Nanobody substitutions against a bacterial nucleotidyl transferase domain protein

The starting design is a nanobody (VHH) modelled against a bacterial polymerase nucleotidyl transferase domain-containing protein. Every structure and binding outcome here comes from computation, not measurement. Numbering is sequential along each chain, without an antibody scheme.

Target: MDKQLLLNKIKQAVQVIEPQAQIFLYGSRARNDAQPDSDWDILVLVDGITNPTRTSQIRRQIYEIEWETEEVICTIVRSKNQWEHPLLKTTPFWQSVNKEAIML

Starting design: QVQLVESGGGLVQPGGSLRLSCAASGFTDDNYYMNWVRQPPGKGLEWVSGININTDTKTYADSVEGRFTIIRDNDKKMVYLQMTSLKTEDTAVYYCAKDEFMLGGRNEGDDDDISEGQGTQVTVSS

The two are predicted to dock like this:
Amino acid sequence: MDKQLLLNKIKQAVQVIEPQAQIFLYGSRARNDAQPDSDWDILVLVDGITNPTRTSQIRRQIYEIEWETEEVICTIVRSKNQWEHPLLKTTPFWQSVNKEAIML
Amino acid sequence: QVQLVESGGGLVQPGGSLRLSCAASGFTDDNYYMNWVRQPPGKGLEWVSGININTDTKTYADSVEGRFTIIRDNDKKMVYLQMTSLKTEDTAVYYCAKDEFMLGGRNEGDDDDISEGQGTQVTVSS
């Protein structure tokens, strides 16, 4: 699948559910060092408090894209407030995402 | 619901050793990261070490690698930080922090939790 076509599908699918979401690609696909079968790592930041209903709606949309495209899309849905947590920002995970992430 | 209690801090001389403990409760999942993060006096937070509780994969900041060892005891729900060759620069409040953010995928839970304890003071001074 063309990278931009897939990312546009992901962006549109998420924004239907969460119009205010910030959507990021991170990991090997963002670094341009992915293998052909590498996962697509997606971070979705939403306003307010996450809950299973909000998260499930997004993941169902992503699952439909995976089914159509045969790509593996690993999606993390978290609150914008938690993303800014001081302890999280110290971790290698946060710093790696902050350094490499591409906003969709 | 998640409770983390740090302990084991104290006053120690340079070159000394100290073992910090993090007691965890209020959850049943066994697939998360536990981190040690410290705050030196008058400075910002600095990540020290992390461990994947499920895989035992351990990581360290460059400033402590070779001197500190992170250790899990999943049966007791404890994580430890064994510190040796302590320096005055290691003086800080040390926090443990449970992190589920790095656990993504199709079957992961929906928890949006970063939890930390109250901290334990380590002072390295002559």

The binder's framework residues V37, L45 and W47 rest on the target's P86 to P92 stretch, and binder I114 lies against target H85 and L88. In the binder's long CDR3 loop, E100, F101 and D112 meet target R78, M102 touches target F93, and R106 forms a salt bridge with target E66. Each candidate is built on and compared with the template, the best design so far.

With D99P, R106Y and D112N in place, the binder is predicted to underperform the template. R106Y removes the charge paired with target E66, D112N alters a contact with target T50 and R78, and proline restricts the backbone. No reliable pose emerges to separate these effects.

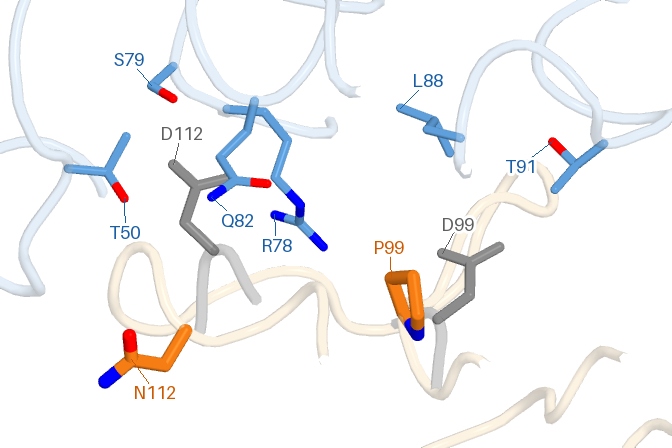
D112N and D99P overlaid on the template's pose near target T50, R78 and L88, with old side chains gray, new ones orange and target residues blue. Dashes in these pictures mark polar contacts in a single prediction; the discussion ignores those that don't recur across predictions.

Against the template, the G104L, R106Y, D110I variant loses on predicted affinity. G104 only grazes target I76, D110 rests on target P52 and T55, and R106 pairs with target E66. Hydrophobic bulk may suit this loop poorly, but the variant's placement is uncertain.

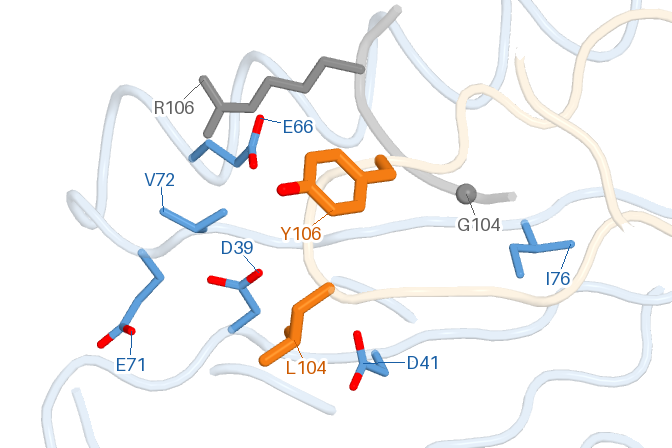
R106Y and G104L overlaid on the template's pose near target D41, E66 and I76.

E100I alone has a predicted consequence for complex formation: a loss. E100 hydrogen-bonds to target R78 through its backbone, which isoleucine could also do. With no dependable new pose, the contacts leave this result unexplained.

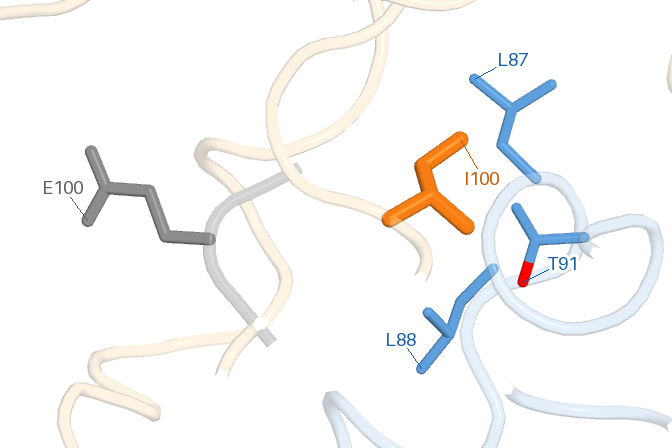
E100I overlaid on the template's pose, with target L87, L88 and T91.

With G104I, D110Y and D112H in place, the binder is expected to fall short of the template. A flexible glycine goes, and rings replace the aspartates lying on target T50, P52, T55 and R78. Crowding or lost negative charge could be responsible, though the model cannot place the variant.

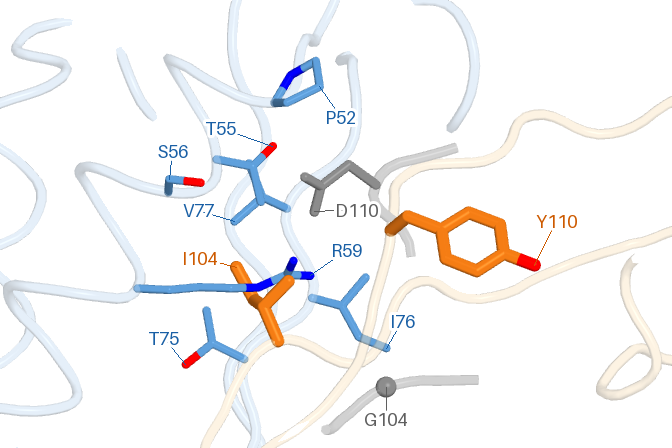
G104I and D110Y overlaid on the template's pose near target P52, T55 and I76.

Against the template, the D110E variant ties on computed affinity. The longer acid leaves target P52 and only brushes T55 and R59, while the backbone of binder I114 gains a hydrogen bond to target Q82. Snug packing at position 110 seems dispensable.

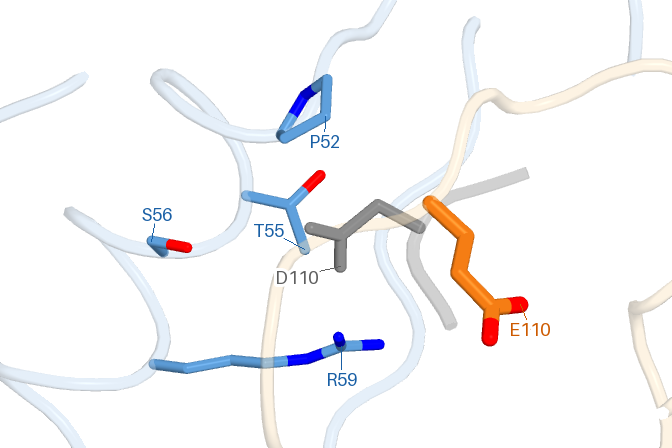
D110E beside target P52, T55 and R59.

For I114F, the modelled effect on complex formation is a gain. Phenylalanine keeps isoleucine's contacts with target H85 and L88 and adds L87, plausibly because a broad ring covers this largely hydrophobic patch better. Binder Y95 also reaches target L87, and binder D99 forms a salt bridge with target R78. This candidate becomes the template.

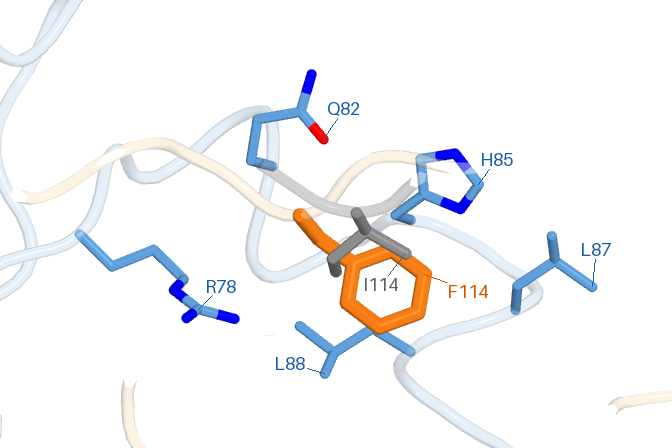
I114F beside target H85, L87 and L88.

With G105Y in place, the binder is predicted to match the template. Where glycine skims target T75, tyrosine lies against target R59 and T75 and bonds to the latter backbone to backbone. Binder F114 gains a backbone bond to target Q82. Binder D99 and F101 lose their links to target R78 and I76 respectively, which may cancel the benefit.

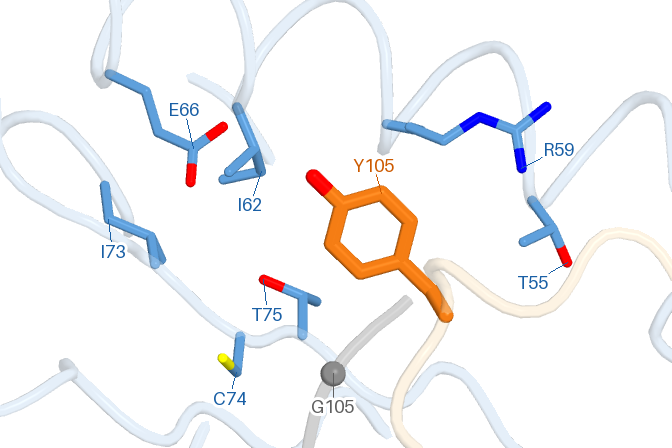
G105Y near target R59 and T75, with the template overlaid on the new pose.

Against the template, the E100W, F101M, N107W variant draws level on predicted affinity. W100 picks up target I76, while M101 gives up phenylalanine's packing on target I76 and R78. W107 hardly reaches target R59 and T75. Hydrophobic contact appears to move along the loop without growing.

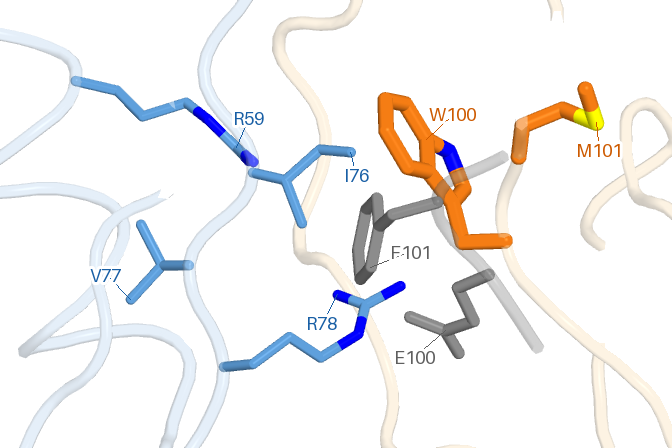
F101M and E100W near target I76 and R78.

G104D, D111F and F114L together have a computed consequence for binding: a large loss, with no credible pose. G104 and D111 have only faint contacts in the template, whereas F114 covers target H85, L87 and L88. Losing that ring is a plausible cause, but it is not isolated here.

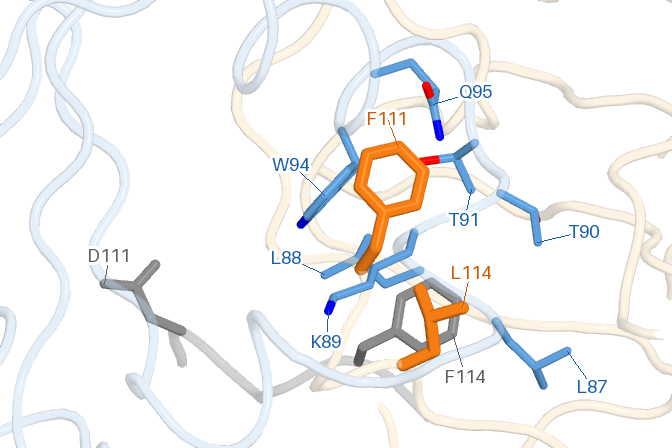
F114L and D111F overlaid on the template's pose near target L87, L88 and W94.

With G104T in place, the binder is expected to equal the template. A glancing contact with target C74 gives way to a hydrogen bond between the backbones of T104 and target T75. Binder M102 slips off target F93, perhaps offsetting it.

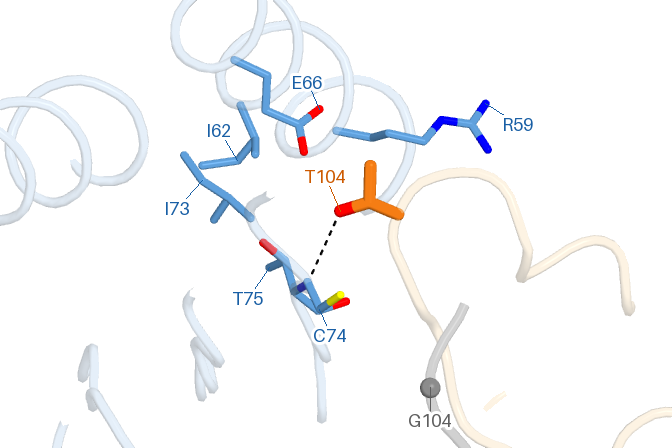
G104T near target C74 and T75, with the template overlaid on the new pose.

Against the template, the E100I, F101I, L103E variant wins by a wide margin on predicted affinity. Positions 100 and 103, without stable contacts in the template, now rest on target I76 and F93 respectively. I101 leaves target R78 and only grazes I76. Binder M102 gains packing on target W83 and a backbone hydrogen bond to target Y26, and the backbone of binder G109 bonds to target R59.

The loop appears to reseat itself on hydrophobic surface. No single substitution can take the credit, and the earlier loss with E100I alone suggests that its effect depends on its surroundings. All three join I114F in the template.

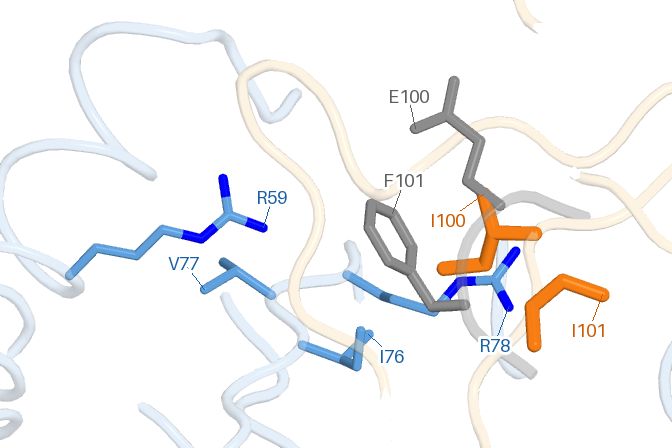
F101I and E100I near target I76, V77 and R78.

For D56G, the predicted effect on complex formation is no difference. Neither aspartate nor glycine at this CDR2 position holds a contact with the target. The salt bridge from binder R106 to target E66 disappears without evident cost.

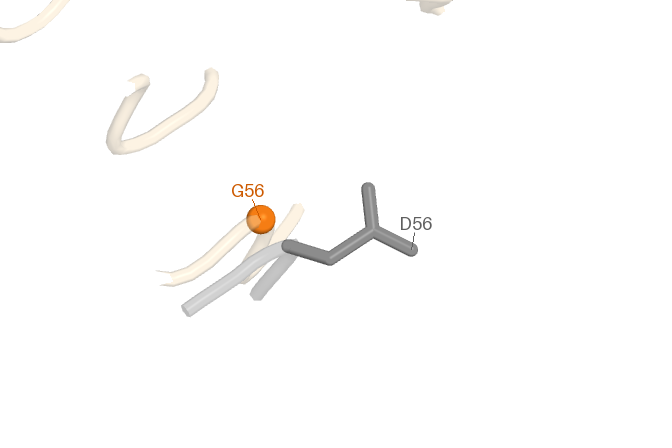
D56G, with no target residue close enough to draw.

With T57I in place, the binder matches the template in modelled affinity. This position is also off the interface before and after, so the added hydrophobic surface presumably has nothing to meet.

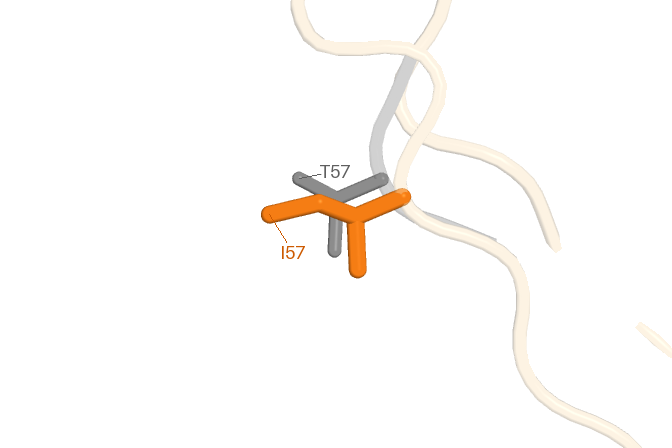
T57I, with no target residue within drawing range.

Against the template, the D111N variant ties on predicted affinity. Aspartate forms a salt bridge with target R59, lies on target I76 and V77, and bonds to the latter's backbone. Asparagine keeps none of this, and binder G109 and D110 lose hydrogen bonds too. New packing of binder I100 on target R78 and binder N107 on target I76 may compensate, even though binder R106 approaches the like-charged target R59.

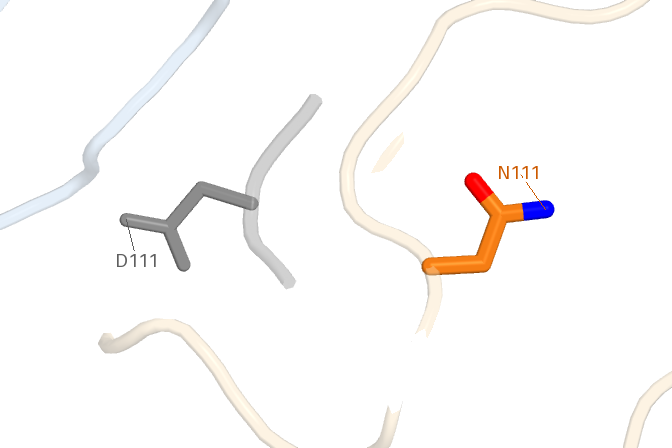
D111N, with the template overlaid on the new pose and no target residue near enough to show.

F114S has a computed consequence for complex formation: a large loss. Phenylalanine spans target H85, L87 and L88 while its backbone bonds to target Q82, and the serine variant finds no settled pose. A small polar side chain probably cannot cover the leucines, which fits the predicted order of phenylalanine over isoleucine as well.

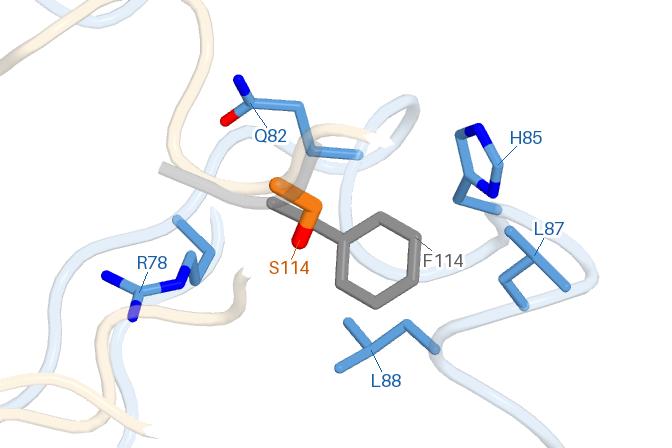
F114S beside target Q82, H85, L87 and L88.

With G104W, R106W and D111L in place, the binder is predicted to fall far below the template, and its position becomes unclear. The charges pairing with target E66 and R59 vanish together, and a large ring replaces a glycine close to target D39, D41 and C74. Crowding, lost polar contacts or both may be responsible.

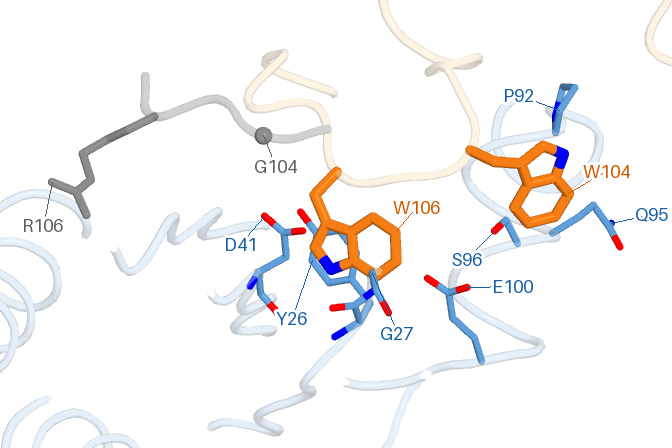
R106W and G104W overlaid on the template's pose near target Y26, D41 and P92.

Against the template, the D99R variant loses heavily on predicted affinity and yields no trustworthy pose. The acid paired with target R78 becomes a longer, positive side chain. Since the G105Y candidate loses the same salt bridge and still ties, repulsion or bulk is a likelier cause than the missing bridge alone.

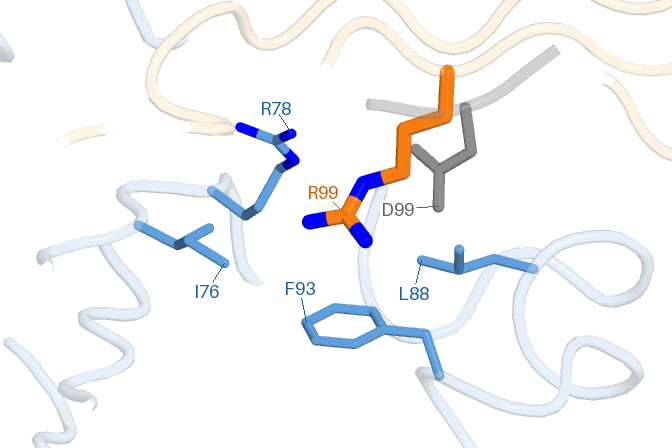
D99R near target R78, L88 and F93.

For R106H, the expected effect on complex formation is no difference. Arginine's salt bridge to target E66 and hydrogen bond to the target I73 backbone give way to light contacts in the same area, and binder D111 loses its packing on target V77. These interactions seem to contribute little on balance.

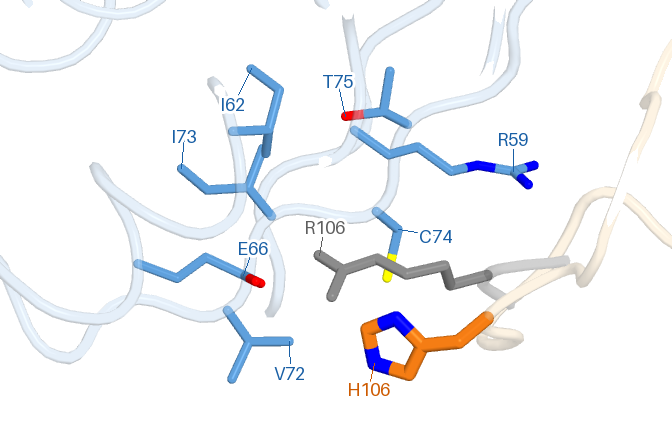
R106H near target E66, V72, I73 and C74.

With E103I, R106E and D113Q in place, the binder is predicted to underperform the template, and the pose shifts. Q113, replacing a loosely engaged aspartate, rests on target R78 and bonds to the target V77 backbone. However, I103 leaves target F93, and E106 holds no contact, possibly repelled by target E66. Binder I100 loses target I76, and binder M102 loses target Y26 and W83, which suggests that the loop has come unseated.

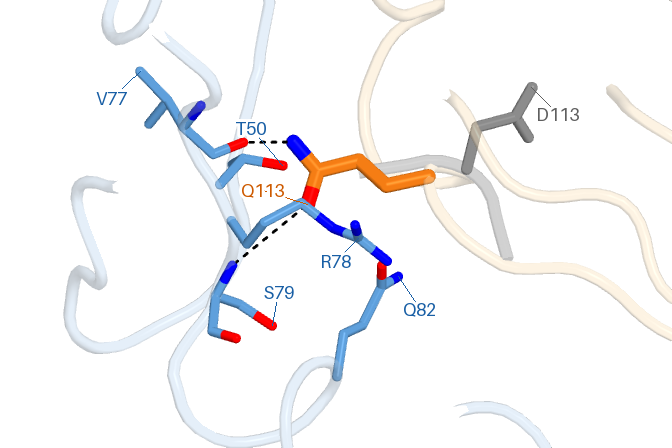
D113Q near target V77, R78 and Q82.

The best design overall carries E100I, F101I, L103E and I114F. It is predicted to bind far better than the starting design, with moderate confidence in the modelled interface.

Final design: QVQLVESGGGLVQPGGSLRLSCAASGFTDDNYYMNWVRQPPGKGLEWVSGININTDTKTYADSVEGRFTIIRDNDKKMVYLQMTSLKTEDTAVYYCAKDIIMEGGRNEGDDDDFSEGQGTQVTVSS

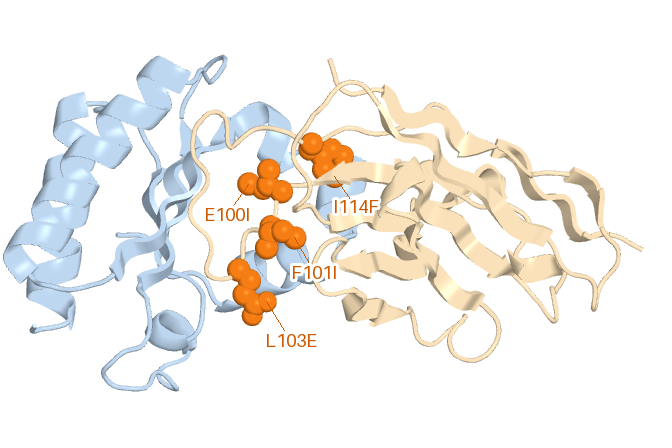
The whole final complex, with the target pale blue, the binder pale orange and side chains that differ from the start as orange spheres.

The predictions favor a binder that covers the target's H85 to P92 stretch with hydrophobic side chains: V37, L45, W47, Y95 and an aromatic ring at 114. They favor acids at binder 99 and 112, facing target R78. In CDR3 they favor I100, I101 and E103 as a set, with M102, lying across target I76, W83 and F93. Binder positions 56, 57, 105, 106, 110 and 111 tolerate the single substitutions tried, without predicted gain.

The clearest things to avoid are a small polar residue at binder 114 and arginine at 99. Binder 104 accepts threonine, but every candidate that changes it while also removing charged loop residues fares worse, so the predictions favor leaving that combination alone.